Q: The target is a Cro/Cl family transcriptional regulator from Xanthomonadales, possibly just one domain of it.

Target sequence: MDIHPITKAEAIAAYGGNASALARALGITPSAIYQWPEGPVAEVHALKLRFVLKPDVFGQMGQGTGSEAA

Starting antibody Fv, numbered sequentially along each chain: VH: EVQLVESGGGLVQPGGSLRLSCAASGFTSDIYSEHWVRQAPGKGLEWVARILADGSDIRYADSVKGRFTISADTSKNTAYLQMNSLRAEDTAVYYCSRIEVEENELADVWGQGTLVTVSS VL: DIQMTQSPSSLSASVGDRVTITCRASQDVGFYLAWYQQKPGKAPKLLIYSYDTLASGVPSRFSGSRSGTDFTLTISSLQPEDFATYYCQQMYSSPWTFGQGTKVEIK

Backbone model:
Amino acid sequence: MDIHPITKAEAIAAYGGNASALARALGITPSAIYQWPEGPVAEVHALKLRFVLKPDVFGQMGQGTGSEAA
Amino acid sequence: EVQLVESGGGLVQPGGSLRLSCAASGFTSDIYSEHWVRQAPGKGLEWVARILADGSDIRYADSVKGRFTISADTSKNTAYLQMNSLRAEDTAVYYCSRIEVEENELADVWGQGTLVTVSS
Amino acid sequence: DIQMTQSPSSLSASVGDRVTITCRASQDVGFYLAWYQQKPGKAPKLLIYSYDTLASGVPSRFSGSRSGTDFTLTISSLQPEDFATYYCQQMYSSPWTFGQGTKVEIK
């Protein structure tokens, strides 16, 4: 089963391009985010973003309204 | 052990007000959302409202917008549902639930509910 | 608002039966579909999220599937503890609407 992944770029964009804001929301340091590889974020972060932090933003990503890949 | 306990339900006349509380204990995560879900007697579940742990990102069902207000006091680990202008159709058991992520899994916790009866 | 329509409204089944319950969304909700079990006098319990992912502690006889906007909960071999009412819920957009429920009764 492949769920549309949330990419690092998409996660940061959901917080206005502010990696520090994303870090605070996820309970991690900004340094940790800067060290993330490009592409999909880890499962634990994706679940938090989808179901807790930003469900209305990330709900539509599974629909293809946003880009399929990233 | 994690637990949610609702309180504040009771009998009220139409047009009246009640404030429900959802007290949380045993939780260790700061990253969660709390929800109110109601169930009229003999009927199905109806989602009512949500609030993010930090008090931001509040959403309501259309049937309660303008009448109900969800809030949270993180220092007391308690969420609230202020219900104003109550109507007969608001009669239900009101559950609070918490959604969080643990070890790469989505987890939910529910209270046992508190009954609100709106009747003349 | 997204409407979730469950069928059937109720069914009677015997221990050991394969049971299927369907839930149709009024628009595409992607994979954002959850299933709950509720026994009389108790709060609901999450069974499945992301339409096919079992919540912790849920027996493997429960499974979920999707075809477009149609979602199915399957119990492969019904056990005595599975007699309950089942609800679907979309988690795609607020309000996070529930289906009307399906009551599974012992025959």

A: All structures and binding effects here are computed predictions, and none is a measurement.

Q: Heavy R59 forms a salt bridge with target D56. Light Y32 lies against target R50, F51 and G59, hydrogen-bonding to R50 and the F58 backbone. What would you expect heavy R59Y + light Y32N to do to binding?

A: Probably nothing, so the parent sequence stays. Heavy Y59 hydrogen-bonds to D56, while light N32 only grazes its neighbours. New contacts from light F31 and Y51 to target D2 may offset the losses.

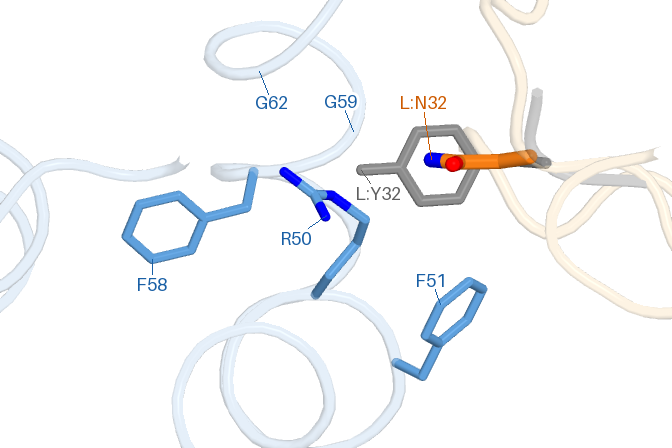
Light Y32N near target R50, F51 and G59, with the old side chain gray, the new one orange and target residues blue. Throughout, dashed lines are the polar contacts of just the one model drawn; the description keeps to bonds found in a majority of the models.

Q: Heavy E105 grazes target L47, light G30 grazes Q63, and light F31 rests on I3 and R50. Is heavy R59E + E105G with light G30S + F31N expected to increase affinity?

A: No; a large decrease is expected, with no reliable pose. Putting glutamate opposite target D56 could turn attraction into repulsion, though any of the edits may contribute.

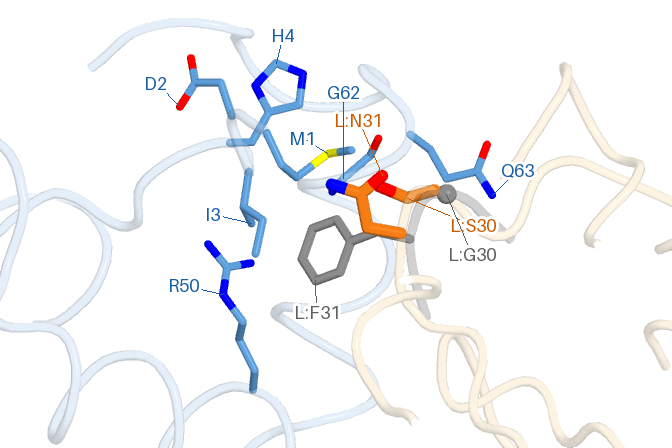
Light F31N + G30S, overlaid on the parent pose, near target I3, R50 and Q63.

Q: Heavy I99 brushes target F51 and V52, heavy N104 contacts E43 and hydrogen-bonds to the V44 backbone, and light S93 brushes D56. Estimate how heavy R59P + I99Y + N104L with light S93Y affects binding.

A: It likely impairs it. Heavy L104 lies against target E43 and V44, light Y93 meets D56 and Q60, and heavy Y99 only skims V52. These contacts may not repay the lost salt bridge at heavy 59 and hydrogen bond at heavy 104.

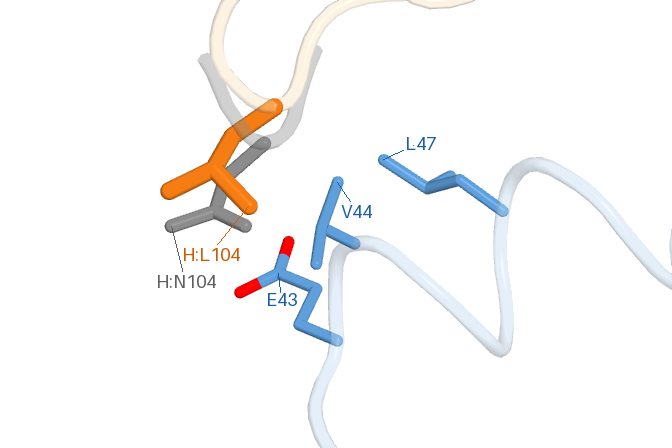
Heavy N104L beside target E43, V44 and L47.

Q: Heavy N104 and light Y32 both hydrogen-bond to the target backbone. Tag the prediction for heavy N104S + light Y32L: better, worse or tie.

A: Tie. Heavy S104 makes only glancing contact, but light L32 still covers target R50, F51 and G59. The hydrogen bonds of both old residues appear dispensable.

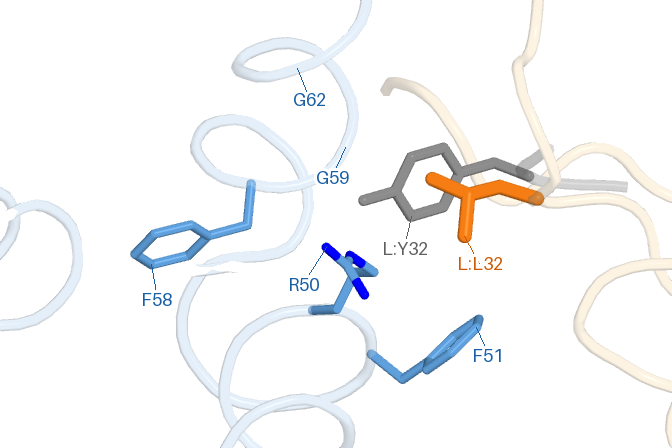
Light Y32L beside target R50, F51 and G59.

Q: Heavy I31 sits against target L26, K48 and L53, and heavy D57 skims L53 and P55. What should heavy I31V + D57E + I99L with light G30S, the last two at lightly touching positions, do to binding?

A: Probably strengthen it, and this variant becomes the parent sequence. Heavy V31 keeps the same partners, while heavy L99 and light S30 remain marginal. Heavy E57 forms a salt bridge with target K54, plausibly through its longer reach, and light D28 and Y92 gain hydrogen bonds to Q63. No single edit can be credited.

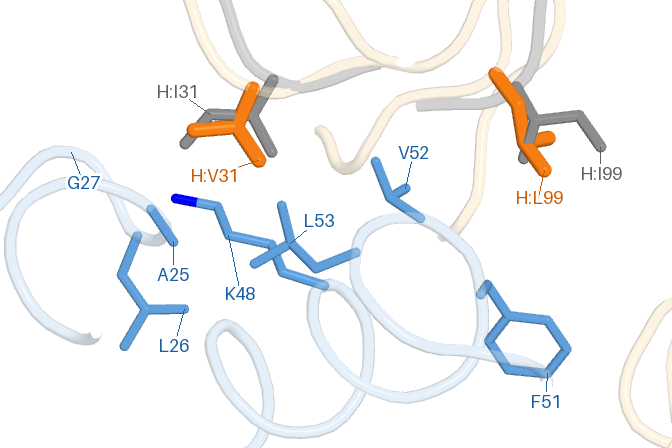
Heavy I31V + I99L near target L26, K48, F51, V52 and L53.

Q: Light Y32 still covers target R50, F51 and G59, and light S50 brushes M1 and F51. Is light Y32R + S50A expected to increase affinity?

A: No; a decrease is expected. Light A50 grazes F51, while light R32 contacts F51 and G59 and hydrogen-bonds to the R50 backbone. A positive charge beside that target arginine may be unfavorable.

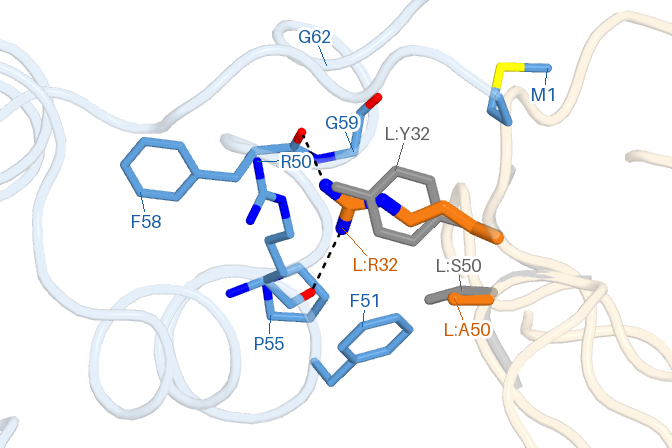
Light Y32R + S50A near target M1, R50, F51 and G59.

Q: Heavy L99 and light S30 barely reach the target, light F31 rests on target I3 and R50, and light S94 hydrogen-bonds to D56 through backbone and side chain. Estimate the effect of heavy L99Y with light S30D + F31Y + S94R.

A: It likely impairs binding. Light Y31 hydrogen-bonds to target R50 and light R94 pairs with D56, but the serine's bonds disappear, as does light D28's bond to Q63. Close hydrogen bonding may suit D56 better than another long, charged side chain.

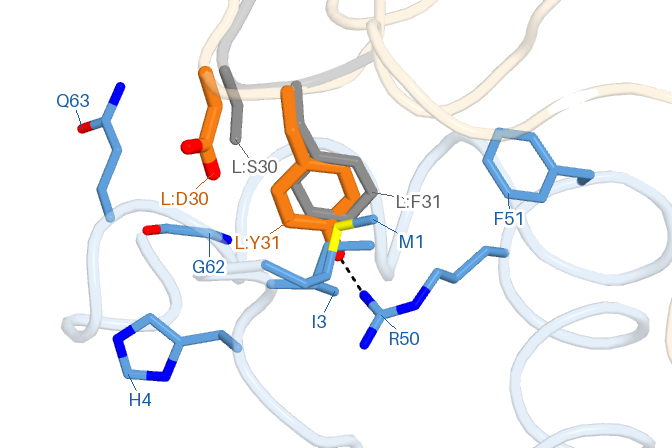
Light F31Y + S30D near target I3, R50 and Q63.

Q: Heavy Y32 skims target V52, and framework residue light Y49 skims L47 and F51. Light F31 and Y32 both lie against target R50. Tag the prediction for heavy Y32L with light F31L + Y32F + Y49W.

A: Worse, by a wide margin. No dependable pose emerges, so contacts cannot explain the result.

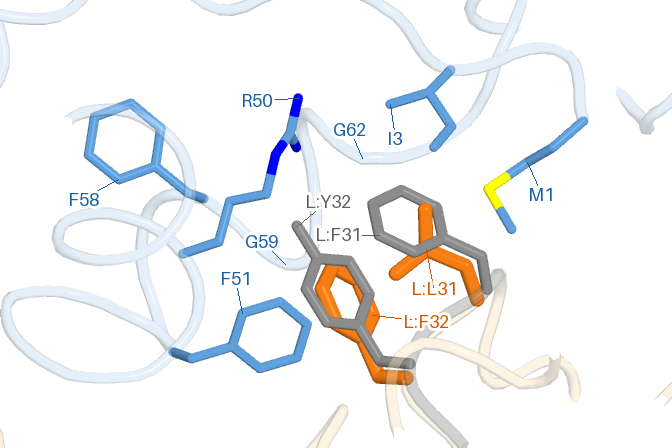
Light Y32F + F31L, overlaid on the parent pose, near target I3, R50 and F51.

Q: Light Y51 grazes target M1, and light Y92 rests on G59 and Q60 while hydrogen-bonding to Q63. Heavy R59 and light S94 hold D56. What should heavy R59G with light Y51F + Y92F + S94K do to binding?

A: Probably weaken it. Light F51 meets target M1 and light K94 pairs with D56, but heavy G59 loses contact, and light F92 keeps its packing without the hydrogen bond. Dismantling the original bonds to D56 is a plausible cost.

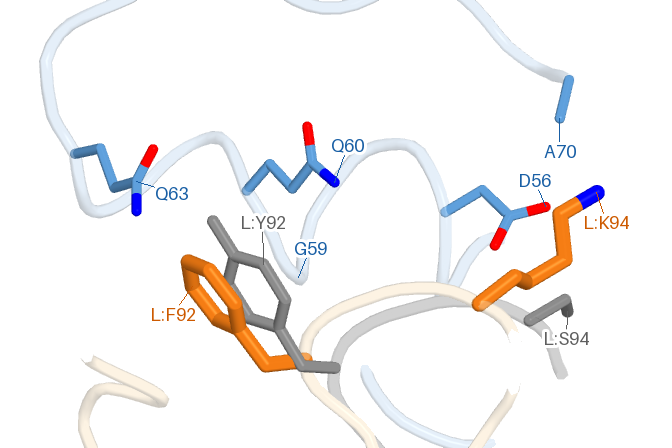
Light Y92F + S94K near target D56, G59, Q60 and Q63.

Q: Is light F31S + Y32L, replacing the neighbouring rings that lie against target R50, expected to increase affinity?

A: Yes, an increase is expected, and both edits enter the parent sequence. Light S31 only brushes target D2 and I3, while light L32 covers R50, F51 and G59. Light D28 loses its bond to Q63. Less bulk may let the loop settle better, though the contacts show no clear gain.

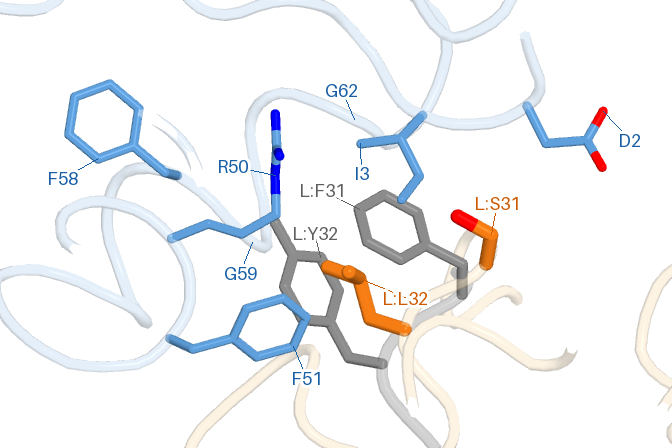
Light Y32L + F31S near target D2, I3, R50 and F51.

Q: Light M91 rests on target F51, light Y92 spans G59, Q60 and Q63, light S93 hydrogen-bonds to Q60, and heavy R59 pairs with D56. Estimate the effect of heavy R59H with light M91Y + Y92K + S93N.

A: It likely impairs binding. Light Y91 keeps target F51 and heavy H59 hydrogen-bonds to D56. However, light K92 and N93 largely let go of Q60, and light S94 loses a bond to D56. That thinner polar network may explain the decline.

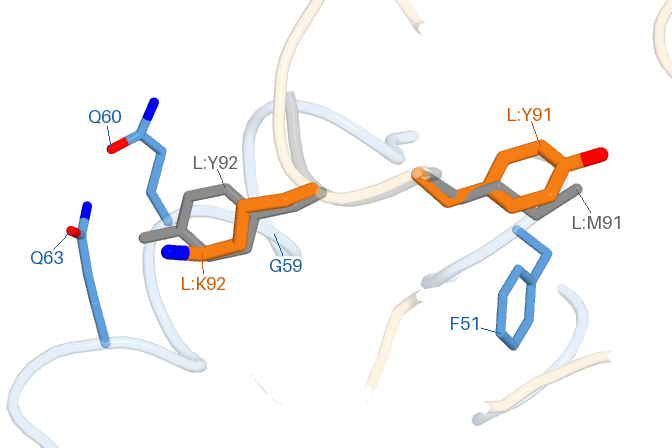
Light Y92K + M91Y near target F51, G59, Q60 and Q63.

Q: Heavy E34 has no lasting target contact, and heavy N104 bonds to the target's V44 backbone. Tag the prediction for heavy E34I + N104S.

A: Tie, so neither edit is kept. Heavy I34 stays off the target and heavy S104 gives up the bond. Light S31 and R66 gain polar contacts with target D2, perhaps balancing that loss and a bond lost between light S94 and D56.

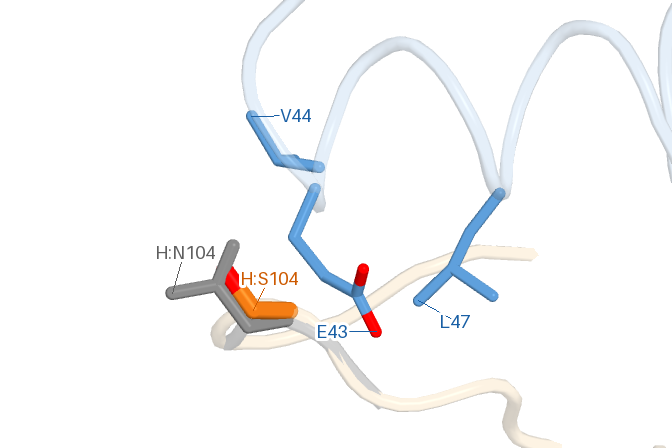
Heavy N104S beside target E43, V44 and L47.

Q: Heavy E100 grazes target V52, and light D52 makes no consistent contact. What should heavy E100F + light D52S do to binding?

A: Probably strengthen it, and this becomes the parent sequence. Heavy F100 still only grazes V52 and light S52 stays clear, so contacts do not explain the gain. Removing two negative charges might help near acidic target residues such as D2.

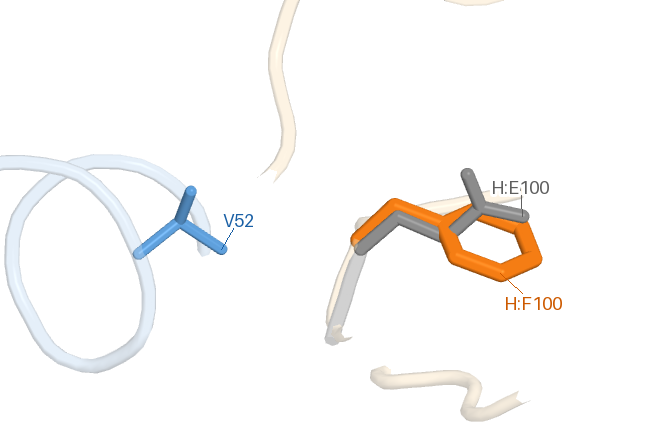
Heavy E100F beside target V52.

Q: Light Y51 now lies against target D2 and hydrogen-bonds to it, while light M91 rests on F51. Is light Y51A + M91L expected to increase affinity?

A: No; no change is expected. Light A51 loses contact, but light S31 picks up a bond to D2, possibly compensating. Light L91 covers target F51 as methionine does.

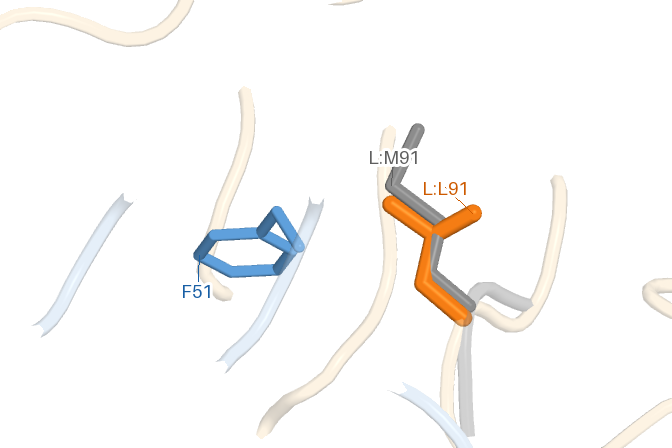
Light M91L beside target F51.

Q: Heavy D54 has no stable contact, and heavy N104 retains its bond to target V44. Estimate the effect of heavy D54E + N104S.

A: It likely maintains binding. Heavy E54 stays away from the target, and heavy S104 again only skims it. The V44 backbone bond seems to add little.

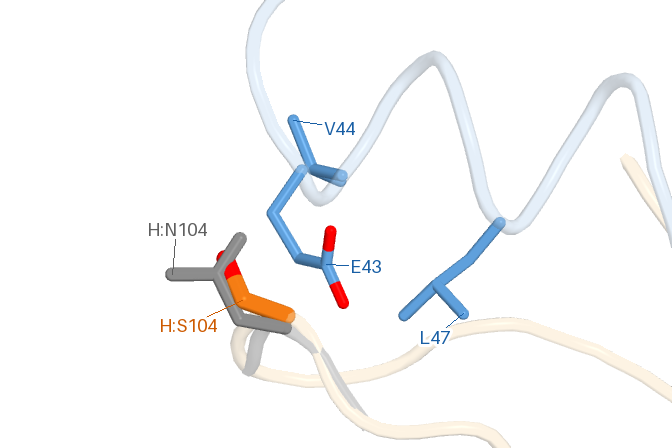
Heavy N104S near target E43, V44 and L47.

Q: Light M91 contacts target F51, and light S93 now just brushes D56 and Q60. Tag the prediction for light M91L + S93R.

A: Tie, leaving the parent sequence unchanged. Light L91 preserves the hydrophobic contact. Light R93 lies against target Q60 without pairing with D56, which may be why its charge brings no benefit.

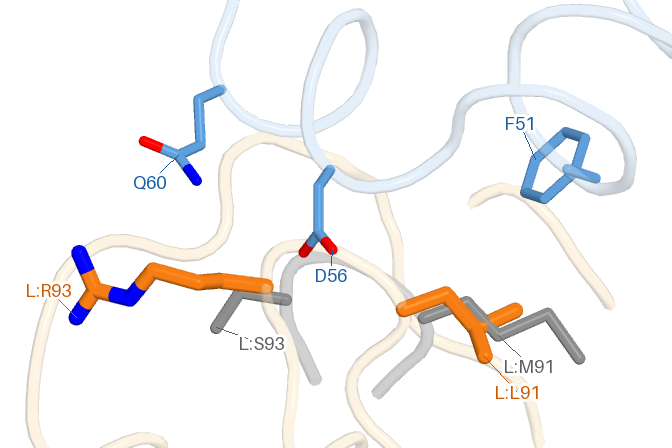
Light M91L + S93R near target F51, D56 and Q60.

Q: Heavy R50 rests on target P55 and forms a salt bridge with D56, while light S31 skims D2 and I3. What should heavy R50H + light S31K do to binding?

A: Probably weaken it greatly. Light K31 contacts target D2 and I3 and bonds to the D2 backbone, but heavy H50 loses the target and heavy L52 slips off V52. Losing arginine's reach and charge is the likelier cause, though the edits are not separated.

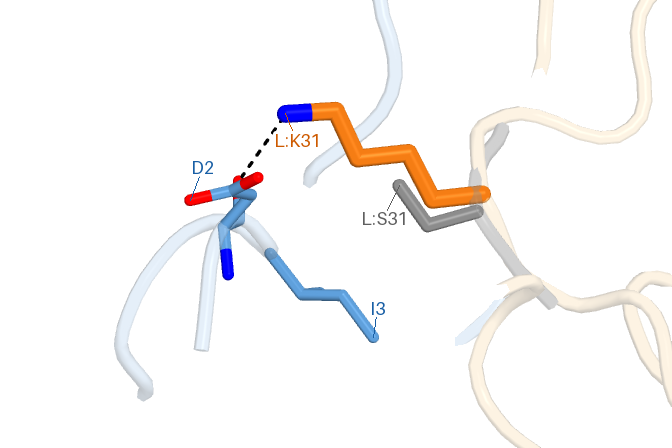
Light S31K beside target D2 and I3.

Q: Heavy S33 grazes target V52, and light S30 grazes D2, G62 and Q63. Heavy N104 bonds to V44, and light M91 rests on F51. Is heavy S33M + N104G with light S30E + M91L expected to increase affinity?

A: No; a large decrease is expected, with no trustworthy pose to explain it. Light M91L is tolerated in other variants, which points toward the other edits.

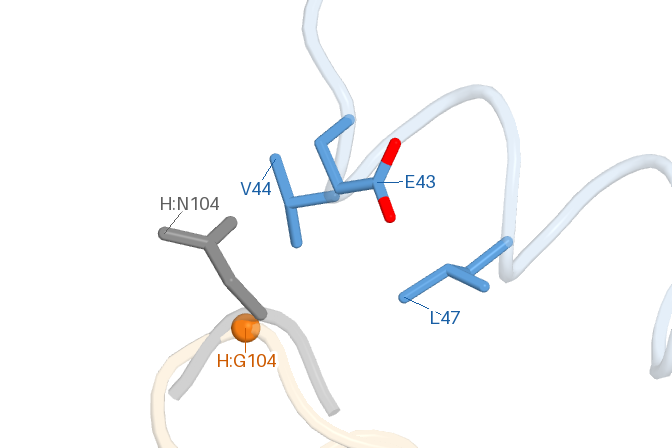
Heavy N104G, overlaid on the parent pose, near target E43, V44 and L47.

Q: Which design comes out best overall?

A: The one carrying heavy I31V + D57E + I99L + E100F and light G30S + F31S + Y32L + D52S. It is predicted to bind far better than the start, with a confidently modelled interface.

Its sequence: VH: EVQLVESGGGLVQPGGSLRLSCAASGFTSDVYSEHWVRQAPGKGLEWVARILADGSEIRYADSVKGRFTISADTSKNTAYLQMNSLRAEDTAVYYCSRLFVEENELADVWGQGTLVTVSS VL: DIQMTQSPSSLSASVGDRVTITCRASQDVSSLLAWYQQKPGKAPKLLIYSYSTLASGVPSRFSGSRSGTDFTLTISSLQPEDFATYYCQQMYSSPWTFGQGTKVEIK

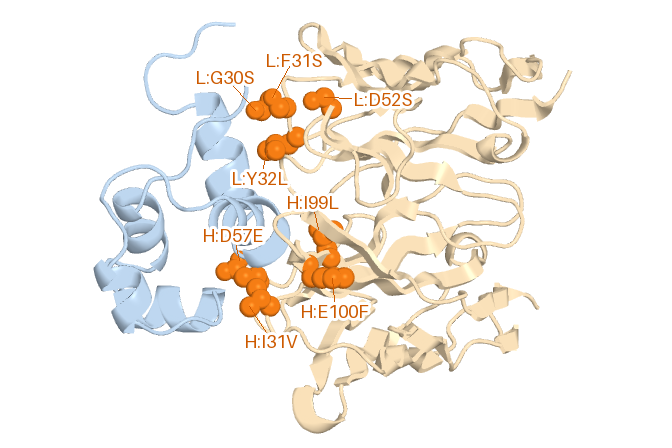
The final complex, with the target pale blue, the binder pale orange and side chains that differ from the start as orange spheres.

Q: What does this target want from a binder?

A: The predictions favor hydrophobic cover over its helical surface. Heavy L99 and L106 and light L32, Y49 and M91 surround target F51, with leucine also acceptable at light 91. Heavy V31, L52 and V101 cover target L26, L47, K48, V52 and L53, and light W96 rests on P55.

Beside that patch, they favor complementary polar groups: arginines at heavy 50 and 59 and serine at light 94 for target D56, glutamate at heavy 57 for K54, and tyrosine at light 92 along G59, Q60 and Q63. Small serine suits light 31, while the hydrogen bonds from heavy N104 and light Y51 look optional.

The predictions disfavor variants that replace heavy R50, put long positive residues at light 31, 32 or 94, or change heavy R59, where only tyrosine holds level. Because these edits all come in combination, each caution remains an inference.